Scientist: The target is a putative ethyl tert-butyl ether degradation protein from Xylariales: MSATPRTTISISYPQGTKFDMDYYLTKHMPLARAKWAQYGLKGCKVVQYGGADGAPYSVQSLLDFDSAEGWTRAVASPEAQDVMADVANFADKRPSMWVGGTVKEESC

The starting nanobody, numbered sequentially like the target, is: EVQLVESGGGLVQPGGSLRLSCAASGFTFSDYYMAWFRQAPGKEREFVAESDKLGGTFYGASVVGRFTMSRDDSKNTVYLQMNSLRAEDTAVYYCAADKEQKLSDDMDYWGQGTLVTVSS

Colleague: Every structure and change in binding here is predicted, not measured.

Scientist: Judge p.Asp52Gly + p.Phe58Asn in the nanobody's CDR2. Asp52 hydrogen-bonds to target Ser96, and Phe58 rests against target Met84, Val87, Arg94 and Pro95. Does predicted binding drop?

Colleague: Yes, it drops in the prediction. Gly52 only grazes Ser96, while Asn58 hydrogen-bonds to Pro95's backbone and touches target Met97. New polar contacts probably cannot replace the ring's greasy surface and the aspartate's bond.

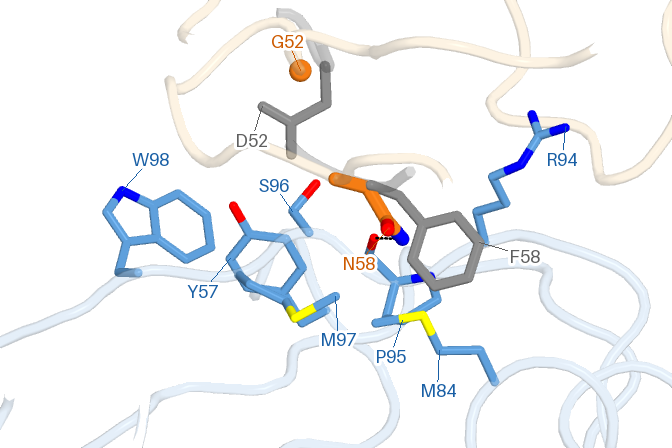
Mutations p.Asp52Gly + p.Phe58Asn near target Arg94–Met97, with old side chains gray, new ones orange and target residues blue. Dashes in these pictures mark polar contacts in a single prediction; the description keeps to bonds found in a majority of the models.

Scientist: Is p.Gly55Phe + p.Phe58Leu predicted to bind more tightly, and so worth synthesizing? Besides Phe58, it changes a CDR2 glycine that brushes target Trp98.

Colleague: No, it is expected to bind far worse. No reliable pose emerges, so I can only suspect that a ring at 55 strains the loop, or that leucine underfills Phe58's place.

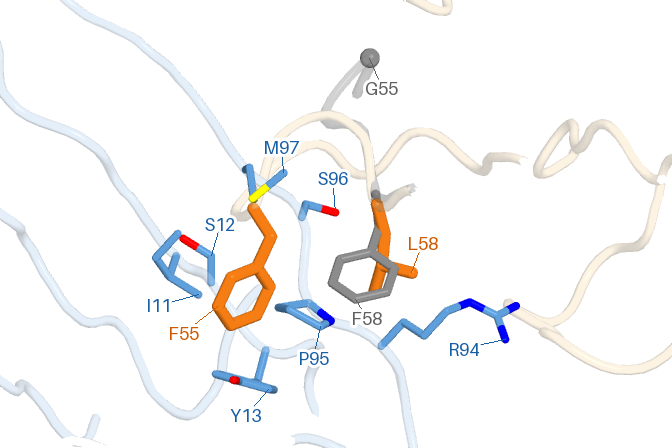
Mutations p.Gly55Phe + p.Phe58Leu, overlaid on the parent's pose near target Arg94–Met97.

Scientist: Which way does computed affinity move with p.Asp52Ser + p.Gln101Pro + p.Leu103Trp? In CDR3, Gln101 touches target Lys93 and Arg94, hydrogen-bonding to the latter's backbone; Leu103 meets target Asp92.

Colleague: Sharply downward, by prediction, with no dependable pose. Proline cannot donate hydrogen bonds and stiffens loops, but any of the three could be responsible.

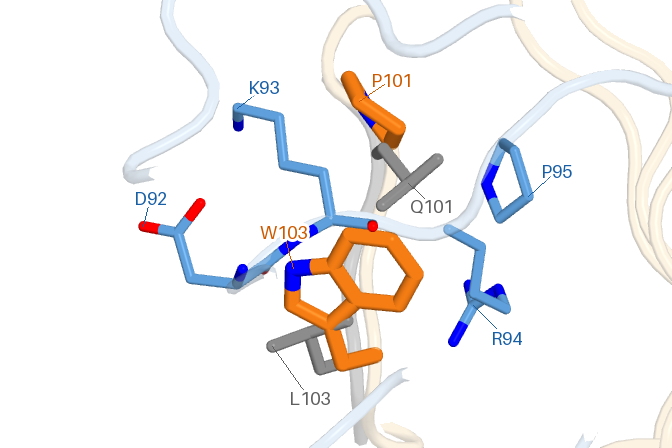
Mutations p.Gln101Pro + p.Leu103Trp, overlaid on the parent's pose near target Asp92–Pro95.

Scientist: Is p.Asp52Tyr + p.Leu103Asp, replacing the partners of target Ser96 and Asp92, predicted to bind less well than the parent sequence?

Colleague: No, it is expected to bind about as well, though in a different pose. Tyr52 lies against target Met84 and Met97, and Asp103 grazes target Arg94. Methionines suit aromatic rings, perhaps offsetting the lost contacts. The parent stays.

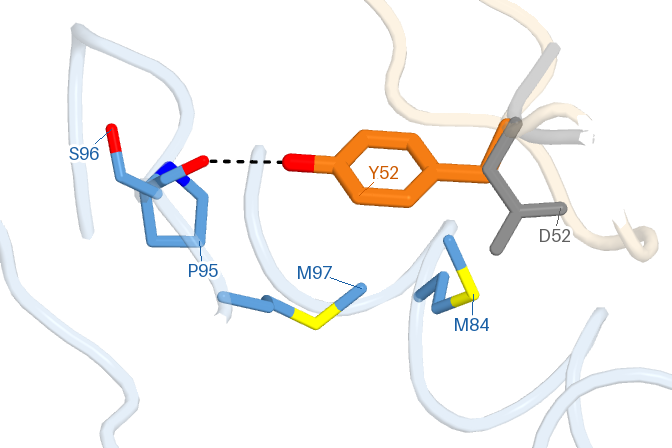
Mutation p.Asp52Tyr near target Met84 and Met97, with the old binder overlaid on the new pose.

Scientist: Judge p.Phe58Ile + p.Lys102Trp. Phe58 covers the target's Met84 patch, and the backbone of CDR3's Lys102 hydrogen-bonds to target Arg94. Does computed binding drop?

Colleague: Yes, steeply in the model, and the pose is unresolved. Branched isoleucine may imitate a flat ring poorly, though tryptophan could also disturb CDR3.

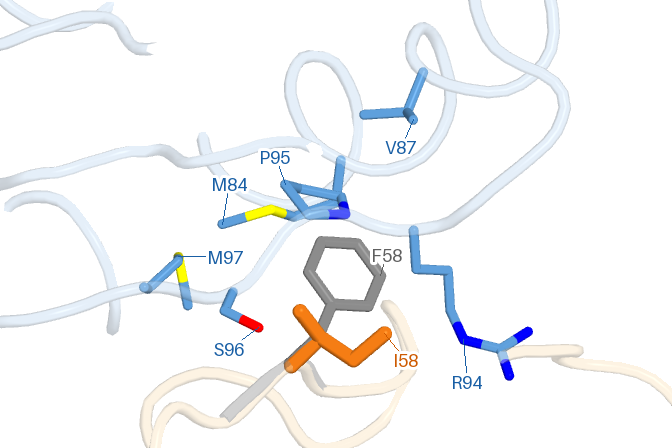
Mutation p.Phe58Ile, overlaid on the parent's pose near target Met84, Val87 and Arg94.

Scientist: Is p.Thr57Ile + p.Gln101Glu worth making? CDR2's Thr57 pairs backbone to backbone with target Met97, and Gln101 lies along target Lys93 and Arg94.

Colleague: Probably not; predicted binding looks unchanged, so the parent stays. Ile57 keeps the pairing, which needs no particular side chain. Glu101 adds a salt bridge to Arg94 and touches target Pro14, but shedding water from those charges may cancel the benefit.

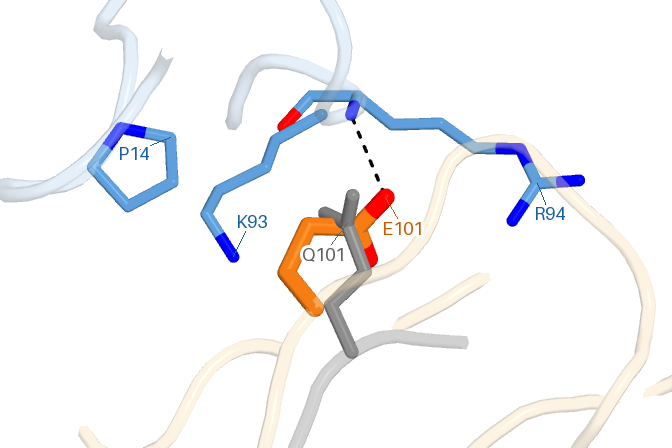
Mutation p.Gln101Glu beside target Pro14, Lys93 and Arg94.

Scientist: Where does predicted affinity go with p.Leu103Phe + p.Met107Tyr? Leu103 touches target Asp92; Met107, also in CDR3, has no lasting contact.

Colleague: Upward, the model says, making this the parent sequence. Phe103 reaches target Lys93 as well as Asp92, Tyr107 brushes target Arg94, and the nanobody's Gln101 gains a backbone hydrogen bond to Lys93. CDR3 may sit better against this target loop, though neither mutation can take sole credit.

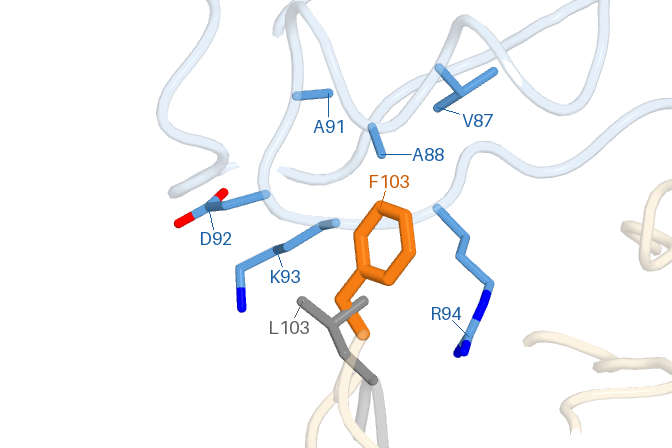
Mutation p.Leu103Phe beside target Asp92, Lys93 and Arg94.

Scientist: Is p.Asp52Phe + p.Lys102Gln expected to bind less well than this parent? Asp52 now hydrogen-bonds to target Tyr57 and Ser96, while Lys102 has no persistent partner.

Colleague: Yes, far less well by prediction, with no trustworthy pose. Phenylalanine cannot make those bonds, but the earlier tyrosine was tolerated in another pose, so that explanation is incomplete.

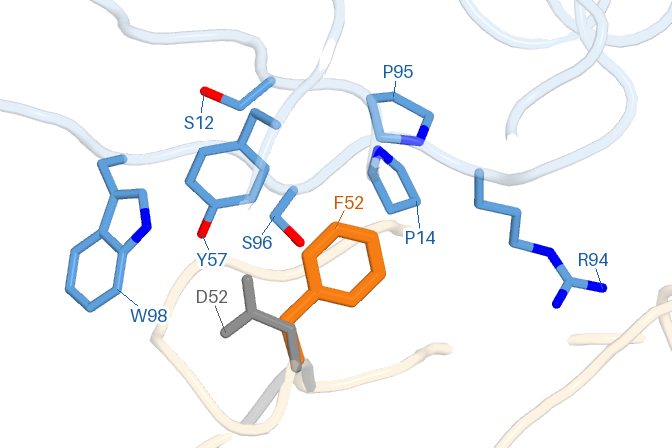
Mutation p.Asp52Phe, overlaid on the parent's pose near target Tyr57 and Ser96.

Scientist: Judge p.Gln101Pro + p.Phe103Asn + p.Asp105Trp, all in CDR3. Gln101 and Phe103 together cover target Asp92 to Arg94; Asp105 has no stable contact. Does modelled binding drop?

Colleague: Yes, the computed drop is large. Pro101 touches target Pro14 and Lys93 but loses Arg94 and the hydrogen bond to Lys93. Asn103 pairs with Asp92's backbone, and Trp105 finds no partner. Proline again looks suspect, without being isolated.

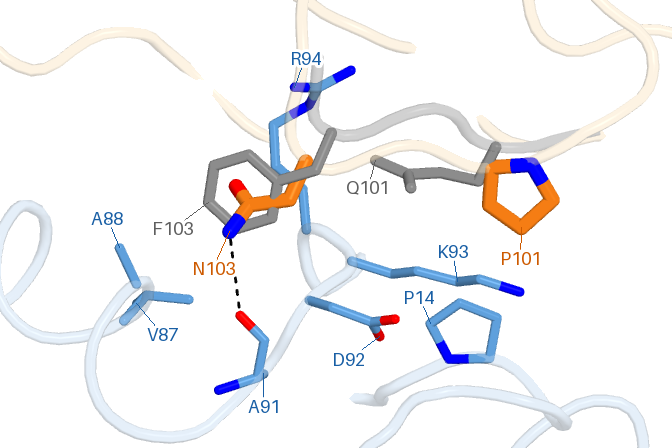
Mutations p.Gln101Pro + p.Phe103Asn near target Pro14 and Asp92–Arg94.

Scientist: Is p.Thr57Val + p.Phe58Leu + p.Phe103Tyr worth synthesizing? Thr57 pairs with target Met97, Phe58 covers the Met84 patch, and Phe103 meets target Asp92 and Lys93.

Colleague: No, it is predicted to bind much worse, and no convincing pose appears. Valine resembles the tolerated isoleucine, so I suspect losing Phe58, though Tyr103's hydroxyl could contribute.

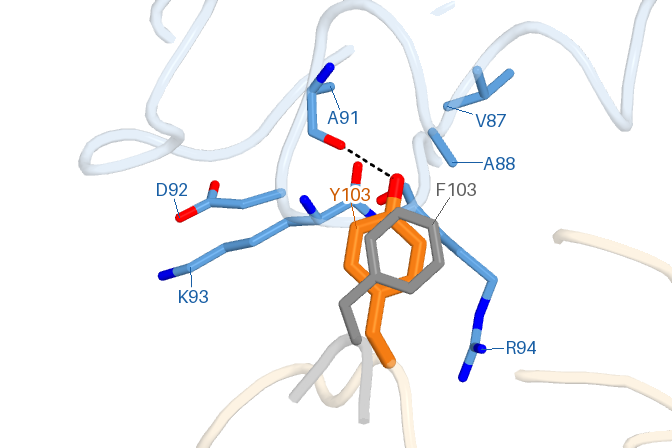
Mutation p.Phe103Tyr near target Asp92, Lys93 and Arg94.

Scientist: Which direction does modelled affinity take with p.Leu54Phe + p.Phe58Leu? CDR2's Leu54 skims target Trp98, and Phe58 spans target Met84, Val87, Arg94, Pro95 and Met97.

Colleague: Far downward in the prediction. Phe54 finds target Pro56, but Leu58 keeps only Arg94 and Met97, and the nanobody's framework Val64 slips off target Ala80 and Met84. Leucine seems too small to reach the target's helix.

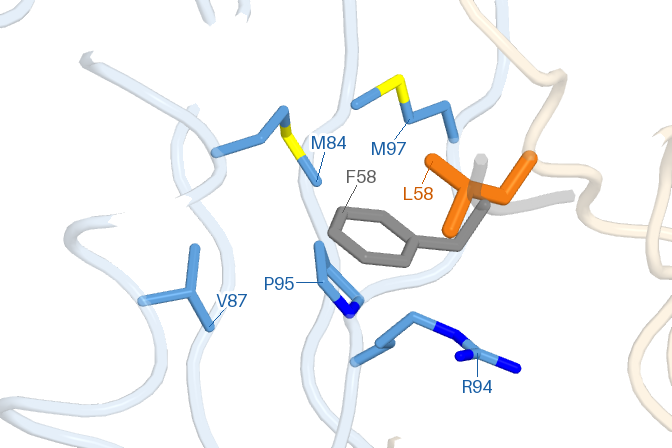
Mutation p.Phe58Leu among target Met84, Val87, Arg94, Pro95 and Met97.

Scientist: Is p.Leu54Glu + p.Gly55Tyr predicted to bind less well than the parent? Both original residues just brush target Trp98.

Colleague: Yes, much less well as modelled, without a credible pose. Such light contacts explain little; the turn may need glycine's flexibility at 55.

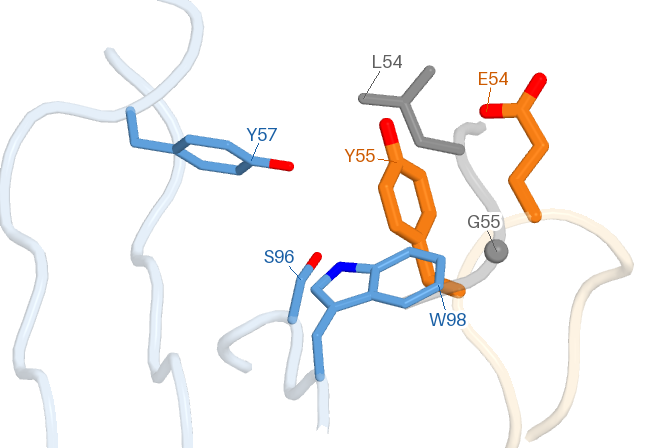
Mutations p.Leu54Glu + p.Gly55Tyr near target Tyr57, Ser96 and Trp98.

Scientist: Judge p.Tyr33Arg + p.Gly56Thr + p.Phe58Ile. CDR1's Tyr33 grazes target Pro14, CDR2's Gly56 skims target Ser96 to Trp98, and Phe58 covers its usual patch. Is binding expected to drop?

Colleague: Yes, predicted binding falls heavily, leaving no clear pose. The ring is gone again, and threonine may crowd the target strand; arginine's share is unknown.

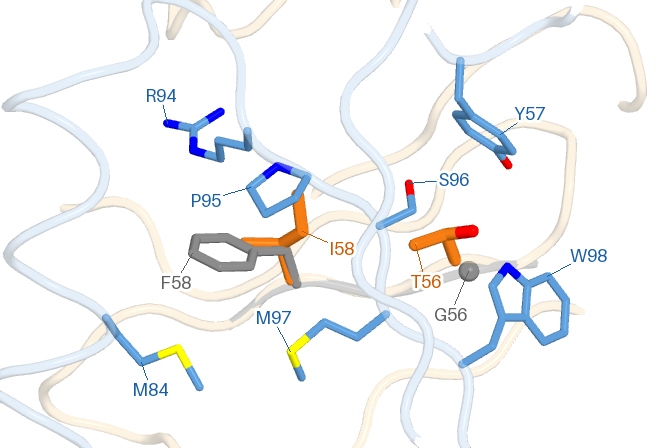
Mutations p.Gly56Thr + p.Phe58Ile, overlaid on the parent's pose near target Met84 and Ser96–Trp98.

Scientist: Is p.Gly56Leu + p.Ser104Asp worth making? Gly56 lies by that target strand, and CDR3's Ser104 makes no regular contact.

Colleague: No, expect far weaker binding; the model settles on no pose. Phe58 is intact here, strengthening the suspicion that 56 lacks room, although Asp104 could also matter.

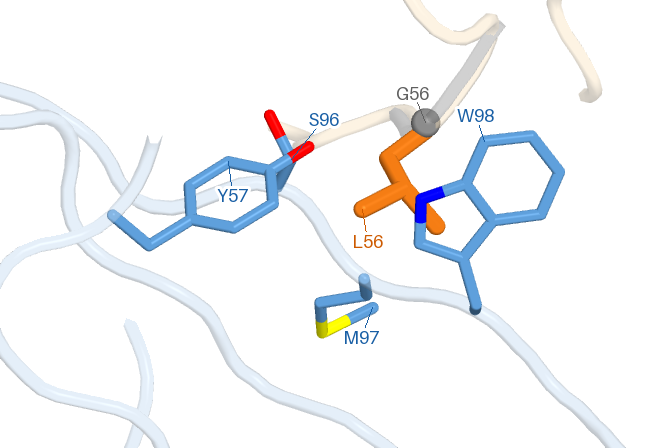
Mutation p.Gly56Leu, overlaid on the parent's pose near target Ser96–Trp98.

Scientist: How does predicted affinity move with p.Leu54Gln + p.Phe58Tyr + p.Tyr59Asn in CDR2? Leu54 brushes target Trp98, Phe58 contacts target Met84 and Val87 among others, and Tyr59 grazes Met84.

Colleague: Downward, as computed. Gln54 touches target Pro56 and Trp98, and Asn59 holds nothing. Tyr58 hydrogen-bonds to Met84's backbone but loses Val87, so its hydroxyl may shift the ring unfavorably.

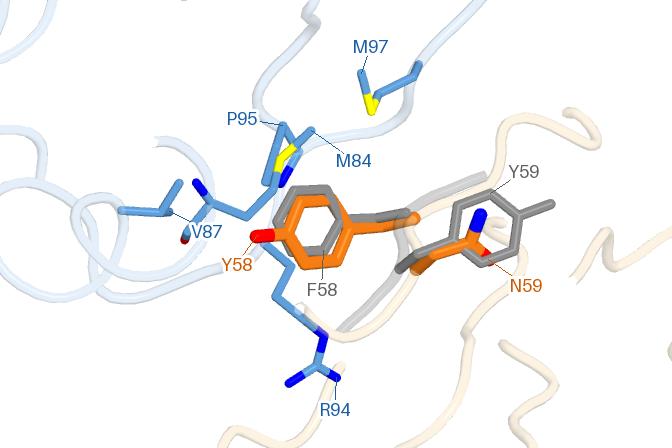
Mutations p.Phe58Tyr + p.Tyr59Asn near target Met84, Val87 and Met97.

Scientist: Is p.Leu54Gly + p.Gln101Arg + p.Phe103Ser expected to bind less well than the parent? Leu54 skims target Trp98, Gln101 touches target Lys93 and Arg94, and Phe103 meets target Asp92 and Lys93.

Colleague: No, it is predicted to bind better and becomes the parent. Gly54 still brushes Trp98, and Ser103 retains Asp92. Arg101 keeps glutamine's contacts and adds target Pro14. Its long chain may help, but Glu101 also reached Pro14 without a gain, so the contacts don't fully explain this.

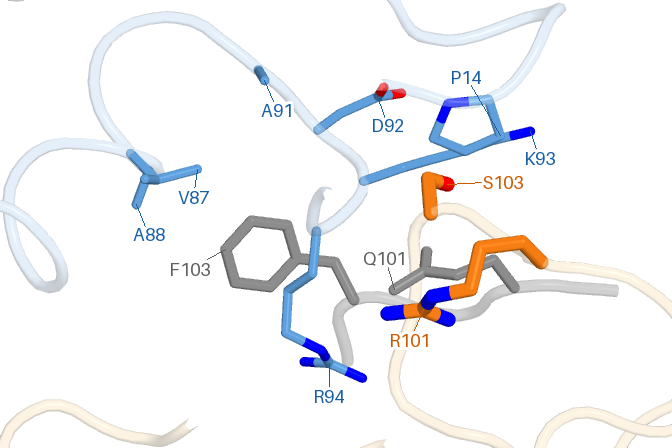
Mutations p.Gln101Arg + p.Phe103Ser near target Pro14 and Asp92–Arg94.

Scientist: Which design comes out best overall?

Colleague: That one, carrying p.Leu54Gly + p.Gln101Arg + p.Phe103Ser + p.Met107Tyr. It is predicted to bind better than the start, with moderate confidence in its interface: EVQLVESGGGLVQPGGSLRLSCAASGFTFSDYYMAWFRQAPGKEREFVAESDKGGGTFYGASVVGRFTMSRDDSKNTVYLQMNSLRAEDTAVYYCAADKERKSSDDYDYWGQGTLVTVSS

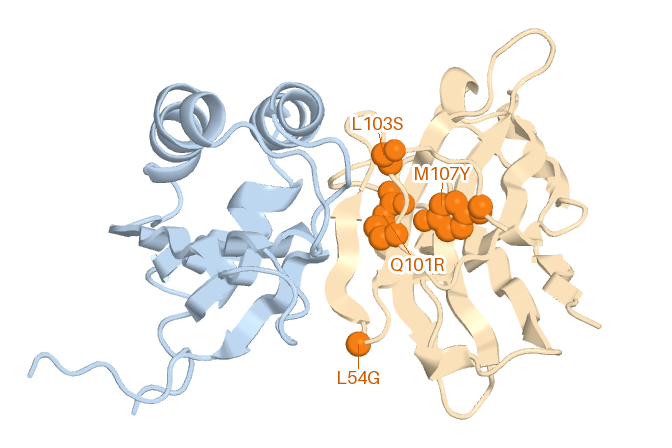
The final complex, with target pale blue, nanobody pale orange and side chains differing from the start as orange spheres.

Scientist: What does this target want from a binder?

Colleague: The predictions favor surrounding target Arg94 with the nanobody's Phe47 and Phe58, plus salt bridges from Glu50 and Asp105. Phe58 also covers target Met84, Val87 and Pro95, and every variant replacing it fares worse. Asp52 supplies hydrogen bonds to target Tyr57 and Ser96, position 57 pairs its backbone with target Met97, and small, nonpolar framework residues Ala61 and Val64 meet the target's helix.

In CDR3, they favor a long side chain at 101 along target Lys93 and Arg94, while 103 can be aromatic or small and 107 keeps its tyrosine. Position 54 needs no bulk. Avoid enlarging Gly55 or Gly56, or placing proline at 101, remembering that each inference comes from combined mutations.